The target is a type II toxin-antitoxin system RelE/ParE family toxin from Chitinophagaceae.

Target sequence (possibly a single domain): MGKRKVTILDTAVEAVAKVSLFIEGKGLPETAKRFVDEVFLFFDKLSDERLVHRACQHTPWKKLTYRCATFRKKYTVAYLEHSTEIVICEFVPTKLLV

Starting nanobody, numbered sequentially along the chain: QVQLQESGGGLVQAGGSLRLSCAASGRISDNLAIGWFRQAPGKEREFVAAISWSGGSTKYVDSVKGRFTISRDNSKNTVYLEMNSLKPEDTAVYYCGANYVFSPKVRNPALYFYWGQGTQVTVSS

Modelled complex:
């Protein structure tokens, strides 16, 4: 069973960069590097064809047919699921989704 | 989880040529973009050129167009910067960086999460 291609939009990359810079600004550069590594590994794992992808509960994303997954119970990844690819669209703190 | 190592810098006379290499290791995805940046003493790191890992898309800063060529060899996981017609103003430490997307913002160093150690290029008159 193969993996689908993972495409990552600028919006998601920028969001990850903002969190990484925040961690680094707290004097934690190795933690920031580890965070980035783990986030992008998580994005890659969303390409697993055995994964059950759930619809987002956040209304604007629901209307866009996005799927949602939670990273470390703190961040929500919003993405599009296609037969041959996964498109990572957003990366936001989960608490900001009302 | 991407490690980058630059090589190929040195001293060259104006008008000469050098080829820089950026060897990548670790988990390399099709989304990766490799960018070359350079930094002269007392100046900010500036964009030089970038290439997409999977699609062959490239972007150059205007001052190097026609003189520099970025390319990749996936069998060696290596990106090259071929520098011709070198000028003294090309003198800098050259860094390669990795970004997870090739986009109009590929020239923005803040979006690069992995960097090499740098290689010095010195162009004498």
């Amino acid at each position: 069973m193969g993996k689908r291609k993972v495409t990552i939009l600028d919006t998601a990359v920028e969001a990850v960069a903002k969190v990484s810079l925040f961690i680094e600004g707290k004097g934690l550069p190795e933690t920031a590097k580890r965070f980035v590594d783990e986030v992008f590994l998580f994005f890659d794992k969303l390409s697993d064809e055995r994964l059950v992808h759930r619809a987002c509960q956040h209304t604007p994303w629901k209307k866009l047919t996005y799927r949602c997954a939670t990273f470390r119970k703190k961040y929500t990844v919003a993405y599009l699921e296609h037969s041959t690819e996964i498109v990572i669209c957003e990366f936001v703190p989960t608490k900001l989704l009302v | 989880q991407v490690q980058l190592q630059e090589s190929g810098g040195g001293l060259v006379q104006a008008g000469g040529s050098l080829r820089l290499s950026c060897a990548a290791s670790g988990r390399i995805s099709d989304n990766l973009a490799i960018g070359w940046f350079r930094q002269a003493p007392g100046k900010e790191r500036e964009f030089v050129a970038a290439i997409s890992w999977s699609g062959g898309s490239t972007k150059y800063v205007d001052s190097v167009k026609g003189r520099f060529t970025i390319s990749r060899d996936n069998s060696k996981n290596t990106v090259y910067l071929e520098m011709n017609s070198l000028k003294p103003e090309d003198t800098a430490v050259y860094y390669c960086g990795a970004n997870y997307v090739f986009s109009p913002k590929v020239r923005n160093p803040a979006l690069y999460f992995y960097w090499g150690q740098g290689t010095q290029v010195t162009v004498s008159s």

All structures and binding effects described here were computed, and none was measured.

## Mutant 1: A110K+Y114S

The starting nanobody served as the template, the best design so far. Its Ala110 and Tyr114, both in CDR3, had no assignable contacts, because it could not be placed reliably on the target. For A110K+Y114S, the model expected binding to fall. The mutant, with an added positive charge and one aromatic ring fewer, had no reliable pose either. Comparisons between two such uncertain complexes are tentative.

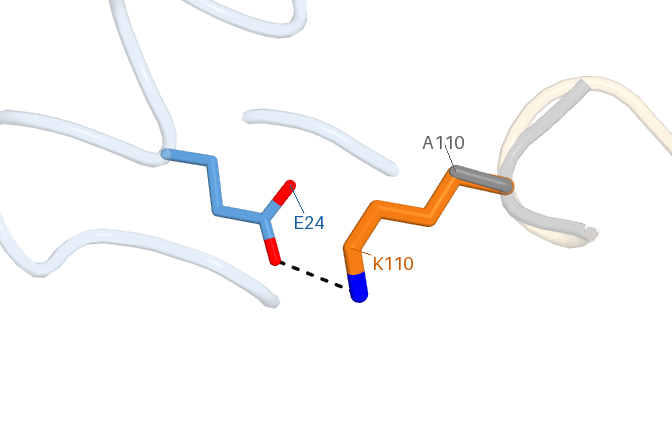
A110K near target Glu24, with the old binder laid onto the new pose, the old side chain in gray, the new one in orange and target residues in blue. These views use one predicted model apiece and draw its polar contacts as dashes; the discussion ignores those that don't recur across predictions.

## Mutant 2: N31I+K105R

The template's Asn31 in CDR1 and Lys105 in CDR3 had no known partners. Binding-wise, N31I+K105R was predicted to be impaired. Isoleucine removed a hydrogen-bonding amide, while arginine kept the positive charge on a larger group. The complex remained uncertain, so neither change could be blamed.

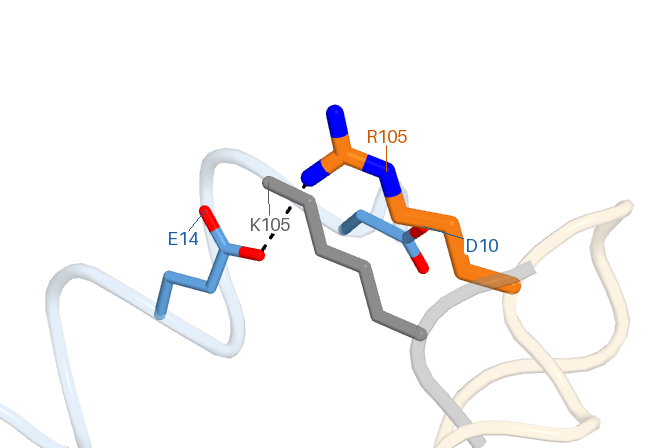
K105R with target Asp10 and Glu14.

## Mutant 3: Y100E+L111M

These replacements exchanged an aromatic ring for an acid and a branched side chain for a flexible one, at CDR3 positions whose contacts were undetermined. The Y100E+L111M mutant was expected to bind more weakly than the template. No dependable pose emerged to explain why.

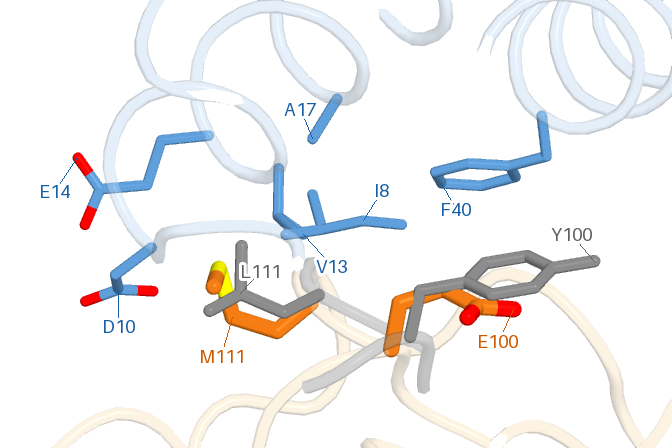
Y100E+L111M with target Ile8, Asp10, Val13, Glu14, Ala17 and Phe40.

## Mutant 4: N99R+Y100R

Neighbors Asn99 and Tyr100 in CDR3, both without established contacts, became arginines. On this prediction, N99R+Y100R would make binding weaker. Adjacent positive charges can be costly without acidic partners, but the placement was too uncertain to show whether that applied.

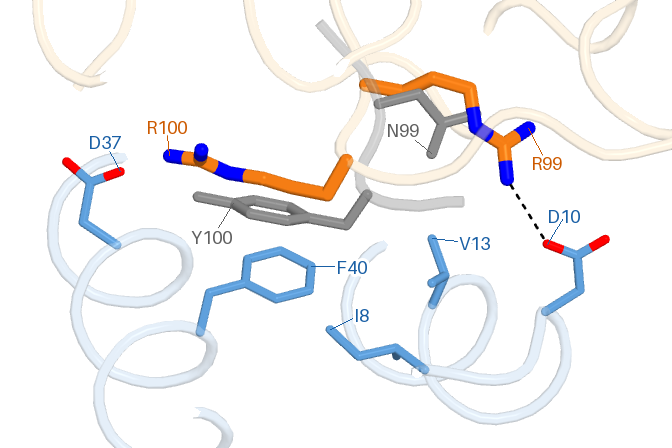
N99R+Y100R with target Ile8, Asp10, Val13, Asp37 and Phe40.

## Mutant 5: Y100V

Here the nanobody's Tyr100, its surroundings still unresolved, was replaced alone. Per the model, binding after Y100V moved downward relative to the template. The mutant also lacked a trustworthy pose. Since valine is hydrophobic but short, the result hinted that hydrophobicity alone could not substitute for tyrosine.

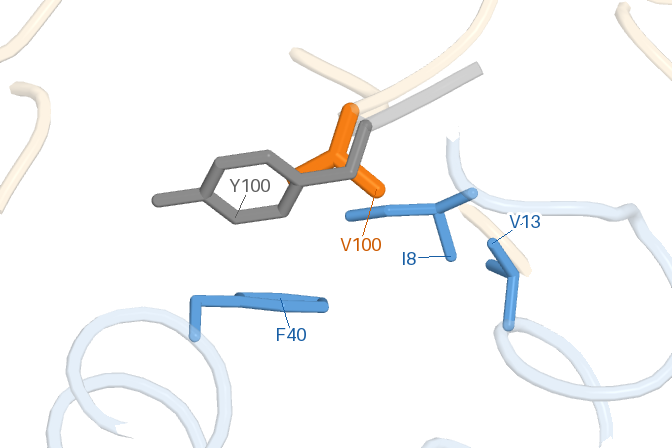
Y100V with target Ile8, Val13 and Phe40.

## Mutant 6: V101D

Val101 in CDR3, with no defined partner, gave way to an acid of similar size. For V101D, the model expected binding to drop. Aspartate is harder to take out of water than valine, but with the complex unresolved, that remained only a possible reason.

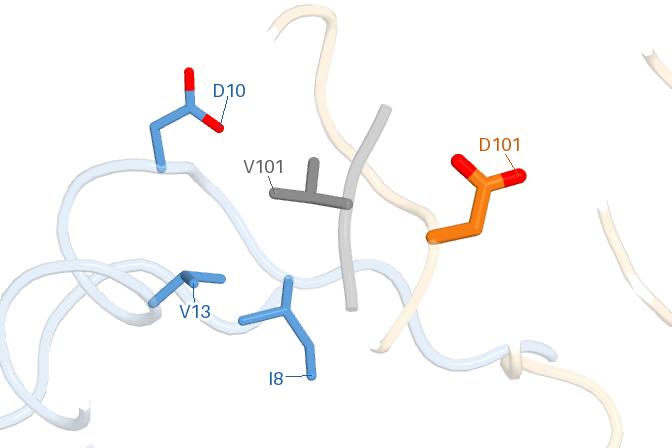
V101D with target Ile8, Asp10 and Val13.

## Mutant 7: S103N+F113Y

Both CDR3 replacements were modest, a hydroxyl exchanged for an amide at 103 and a hydroxyl added to the ring at 113. Neither original residue had assignable contacts. In predicted binding, S103N+F113Y was impaired. The model again settled on no arrangement that could account for this.

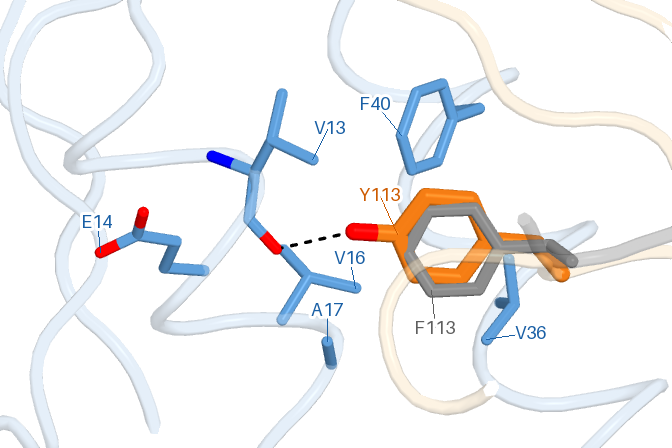
F113Y with target Val13, Glu14, Val16, Ala17, Val36 and Phe40.

## Mutant 8: N99P+A110E

Asn99 and Ala110, whose contacts were unknown, were replaced together in CDR3. The N99P+A110E mutant was predicted to bind more weakly than the template. Proline restricts the backbone and glutamate adds a charge, but their effects could not be separated, and the pose stayed uncertain.

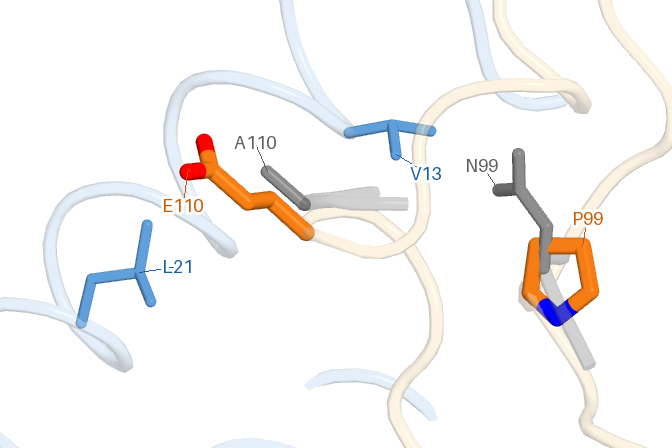
N99P+A110E with target Val13 and Leu21.

## Mutant 9: G55S+F102K

Gly55 in CDR2 and Phe102 in CDR3 likewise had no established partners. On this prediction, G55S+F102K would make binding stronger, and the mutant became the template.

The nanobody now had a defined pose. Its Lys102 formed a backbone hydrogen bond to target Asp10, while Ser55 made no consistent contact. Lysine may have suited this acidic neighborhood better than phenylalanine. However, a backbone bond does not require lysine, and neither replacement was tested alone.

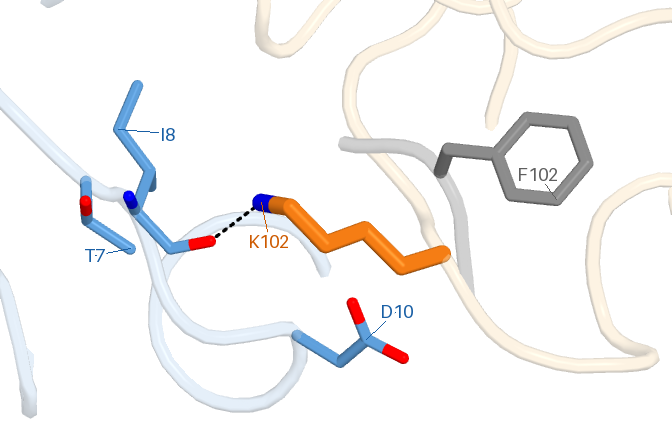
F102K with target Thr7, Ile8 and Asp10.

## Mutant 10: L111V+F113H

In the new template, Leu111 rested against target Glu14. Nearby in CDR3, Phe113 lay on a hydrophobic patch formed by target Val13, Val16, Ala17, Val36 and Phe40. Per the model, binding after L111V+F113H moved sharply downward, and the pose became unreliable. Histidine is smaller and more polar than phenylalanine and probably suited the patch poorly, although the shorter valine may also have contributed.

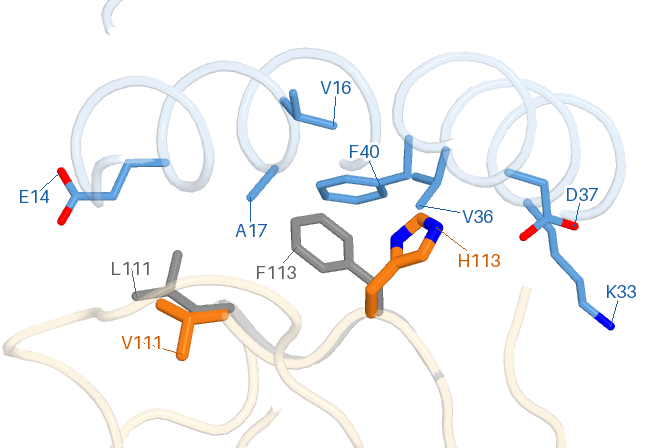
L111V+F113H laid onto the earlier design's pose, with target Glu14, Val16, Ala17, Lys33, Val36, Asp37 and Phe40.

## Mutant 11: A110G+F113M

The template's Ala110 only grazed target Ala17 and Leu21, whereas its Phe113 covered the hydrophobic patch. For A110G+F113M, the model expected binding to fall steeply. No dependable pose remained. Methionine is nonpolar but lacks a flat, rigid ring, so the patch may have needed shape as well as hydrophobicity. Glycine could also have loosened the loop.

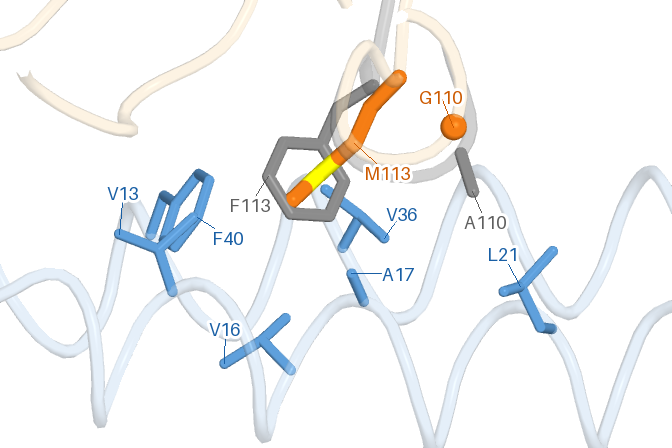
A110G+F113M with target Val13, Val16, Ala17, Leu21, Val36 and Phe40.

## Mutant 12: Y114G

Tyr114, at the end of CDR3, formed a hydrogen bond with target Asp37. Binding-wise, Y114G was predicted to be severely impaired, and the nanobody could no longer be placed with confidence. This single replacement showed that the position mattered to the model. Likely causes were the lost hydrogen bond and greater backbone freedom beside the nanobody's Phe113.

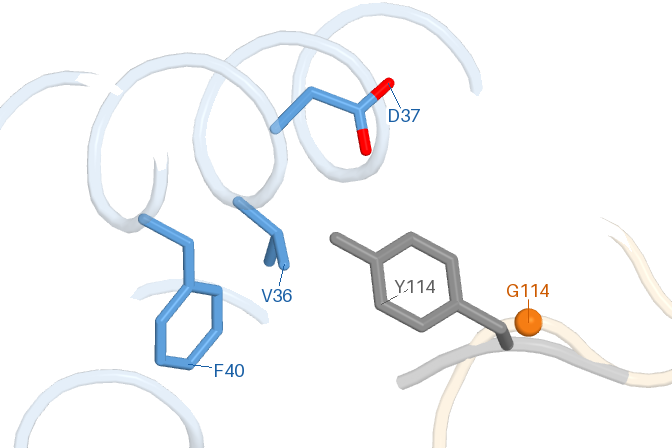
Y114G laid onto the earlier design's pose, with target Val36, Asp37 and Phe40.

## Mutant 13: P104G

Pro104, in the middle of CDR3, had no persistent contact with the target. The P104G mutant was expected to bind more strongly than the template, and it took over that role. Gly104 made no steady contact either, so contacts did not explain the gain. Releasing proline's backbone constraint may have helped neighboring loop residues settle against the target.

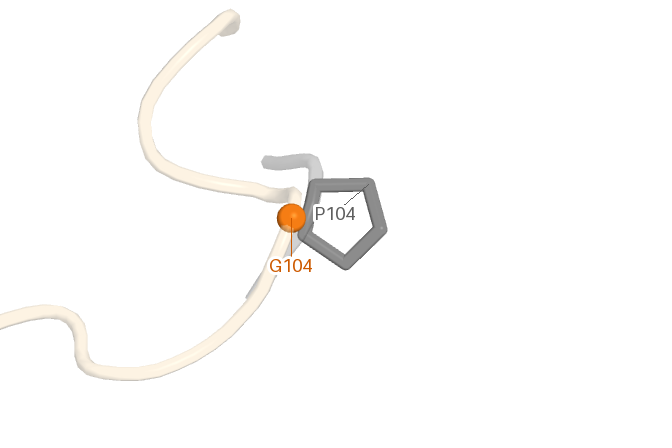
P104G, with no target residue close enough to be drawn.

## Mutant 14: S103P+L111H

The template's Ser103 hydrogen-bonded to target Asp10 through both backbone and side chain, and its Leu111 leaned on target Glu14. On this prediction, S103P+L111H would make binding much weaker. The defined pose disappeared. Proline has neither a backbone NH nor a hydroxyl to offer an aspartate, a plausible cause, though histidine's share was unknown.

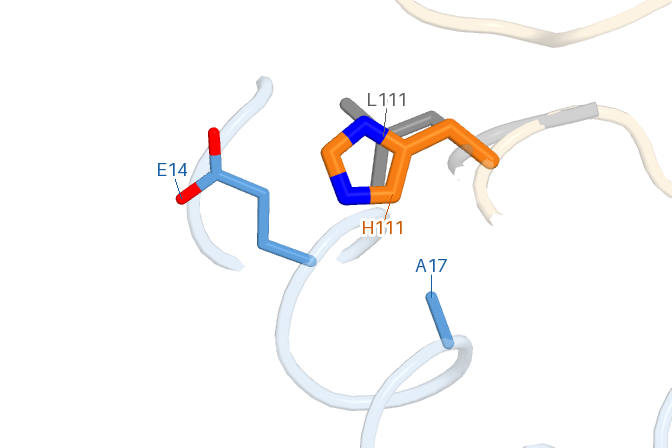
L111H with target Glu14 and Ala17.

## Mutant 15: Y100R+A110S

The nanobody's Tyr100 nestled against target Ile8, Val13 and Phe40, and its Ala110 just brushed target Ala17. Per the model, binding after Y100R+A110S moved downward.

Arg100 still touched Ile8 and Phe40 and gained a salt bridge with target Asp44, but it lost Val13. Ser110 made the same marginal contact as alanine. Elsewhere, the nanobody's Asn31 lost its packing and hydrogen bond with target Ile8, and its Lys102 lost the bond to target Asp10 while gaining contact with Thr7. The new salt bridge apparently did not repay these losses.

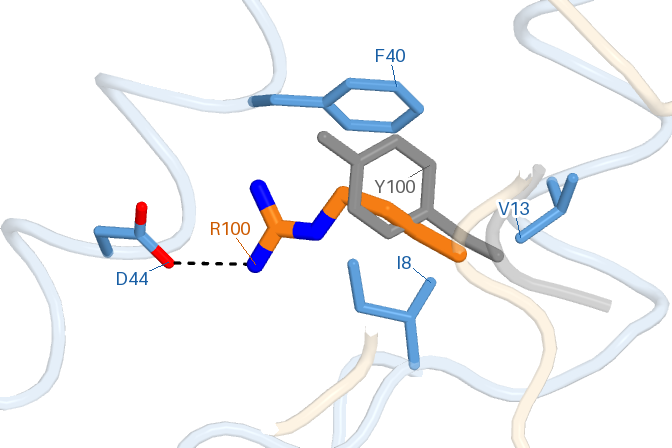
Y100R with target Ile8, Val13, Phe40 and Asp44.

## Mutant 16: Y100W+S103Y

Larger aromatic side chains replaced the template's Tyr100, which touched target Ile8, Val13 and Phe40, and its Ser103, which bonded to target Asp10. For Y100W+S103Y, the model expected binding to fall substantially. The mutant had no reliable pose. Either ring may have crowded the interface, and tyrosine probably could not reproduce serine's short-range hydrogen bond.

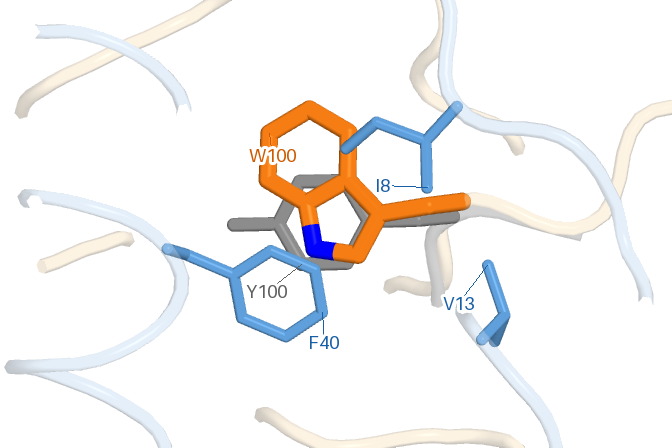
Y100W with target Ile8, Val13 and Phe40.

## Mutant 17: R27H+L111Y

Arg27 in CDR1 lay against target Leu41 and formed a salt bridge with target Asp44, while Leu111 in CDR3 touched target Glu14. In modelled binding, R27H+L111Y was impaired. His27 kept the Leu41 contact but offered Asp44 only a hydrogen bond, and Tyr111 still packed against Glu14. Losing the charge pair was a likely cause, since histidine is mostly neutral, though the two replacements were not separated.

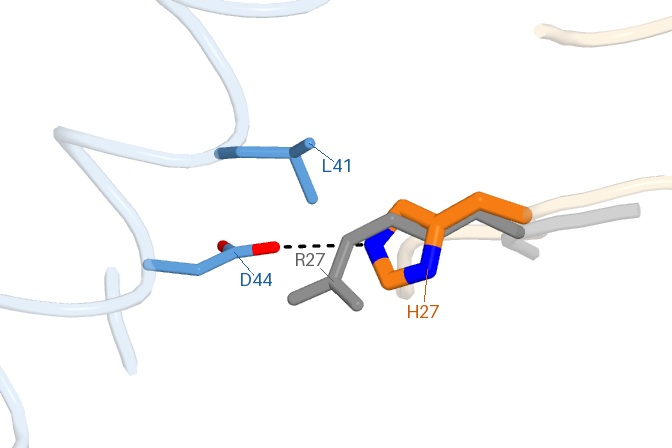
R27H with target Leu41 and Asp44.

## Mutant 18: N99T+A110E

In the template's CDR3, Asn99 had no steady target contact and Ala110 only skimmed target Ala17. The N99T+A110E mutant was predicted to bind far more strongly than the template, and both replacements were kept.

Glu110 packed against target Leu21, plausibly through the nonpolar stem of its longer side chain. Thr99 made no lasting contact but may have helped shape the loop. A110E had also appeared in mutant 8, paired with proline on the starting template, where predicted binding fell. Its value may therefore depend on context, and it could not be credited alone.

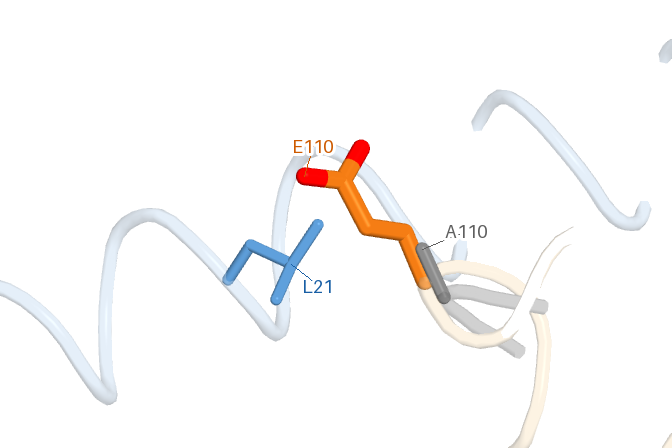
A110E with target Leu21.

## What the target wants from a binder

The best design overall was mutant 18, carrying G55S+N99T+F102K+P104G+A110E. Its predicted binding was far better than that of the starting nanobody, and its modelled interface was moderately confident.

Final sequence: QVQLQESGGGLVQAGGSLRLSCAASGRISDNLAIGWFRQAPGKEREFVAAISWSSGSTKYVDSVKGRFTISRDNSKNTVYLEMNSLKPEDTAVYYCGATYVKSGKVRNPELYFYWGQGTQVTVSS

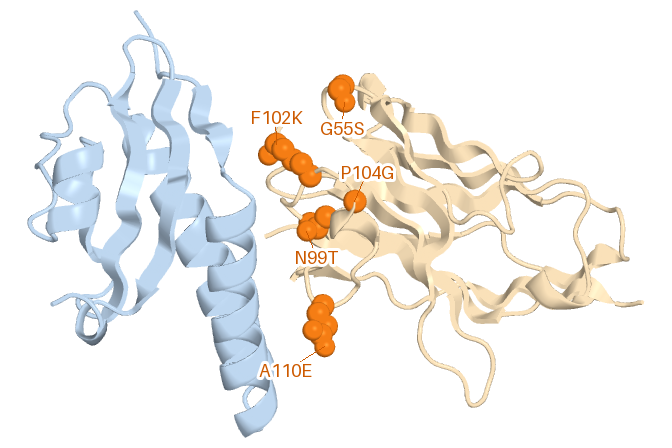
The whole final complex, with the target in pale blue, the binder in pale orange and side chains that differ from the start as orange spheres.

The predictions favored aromatic side chains over the target's largely helical hydrophobic surface. The nanobody's Phe113 covered target Val13, Val16, Ala17, Val36 and Phe40, and its Tyr100 met target Ile8, Val13 and Phe40. Around them, nanobody Val101 packed against target Asp10 and Val13, Leu111 against Glu14, and Glu110 against Leu21.

The target's acids were matched by positive charges and hydrogen-bond donors. Nanobody Arg27 formed a salt bridge with target Asp44, and Lys105 formed one with Glu14 while also touching Asp10. Nanobody Tyr114 and the backbone of framework Gln1 bonded to target Asp37. Along the target's strand, nanobody Asn31 bonded to the backbone of Val6 and touched Ile8. Nanobody Lys102 bonded to the backbone of target Ile8 and, through its own backbone, to Asp10.

The predictions favored keeping these residues, along with flexible glycine at binder position 104 and the pairing of Thr99 with Glu110. They argued against removing the side chain of Tyr114 and, mostly through paired replacements, against altering Tyr100 or Phe113 or giving up the charge of Arg27. Proline and bulky rings at binder position 103 also looked worth avoiding, although Ser103's bonds to target Asp10 were not among the final contacts.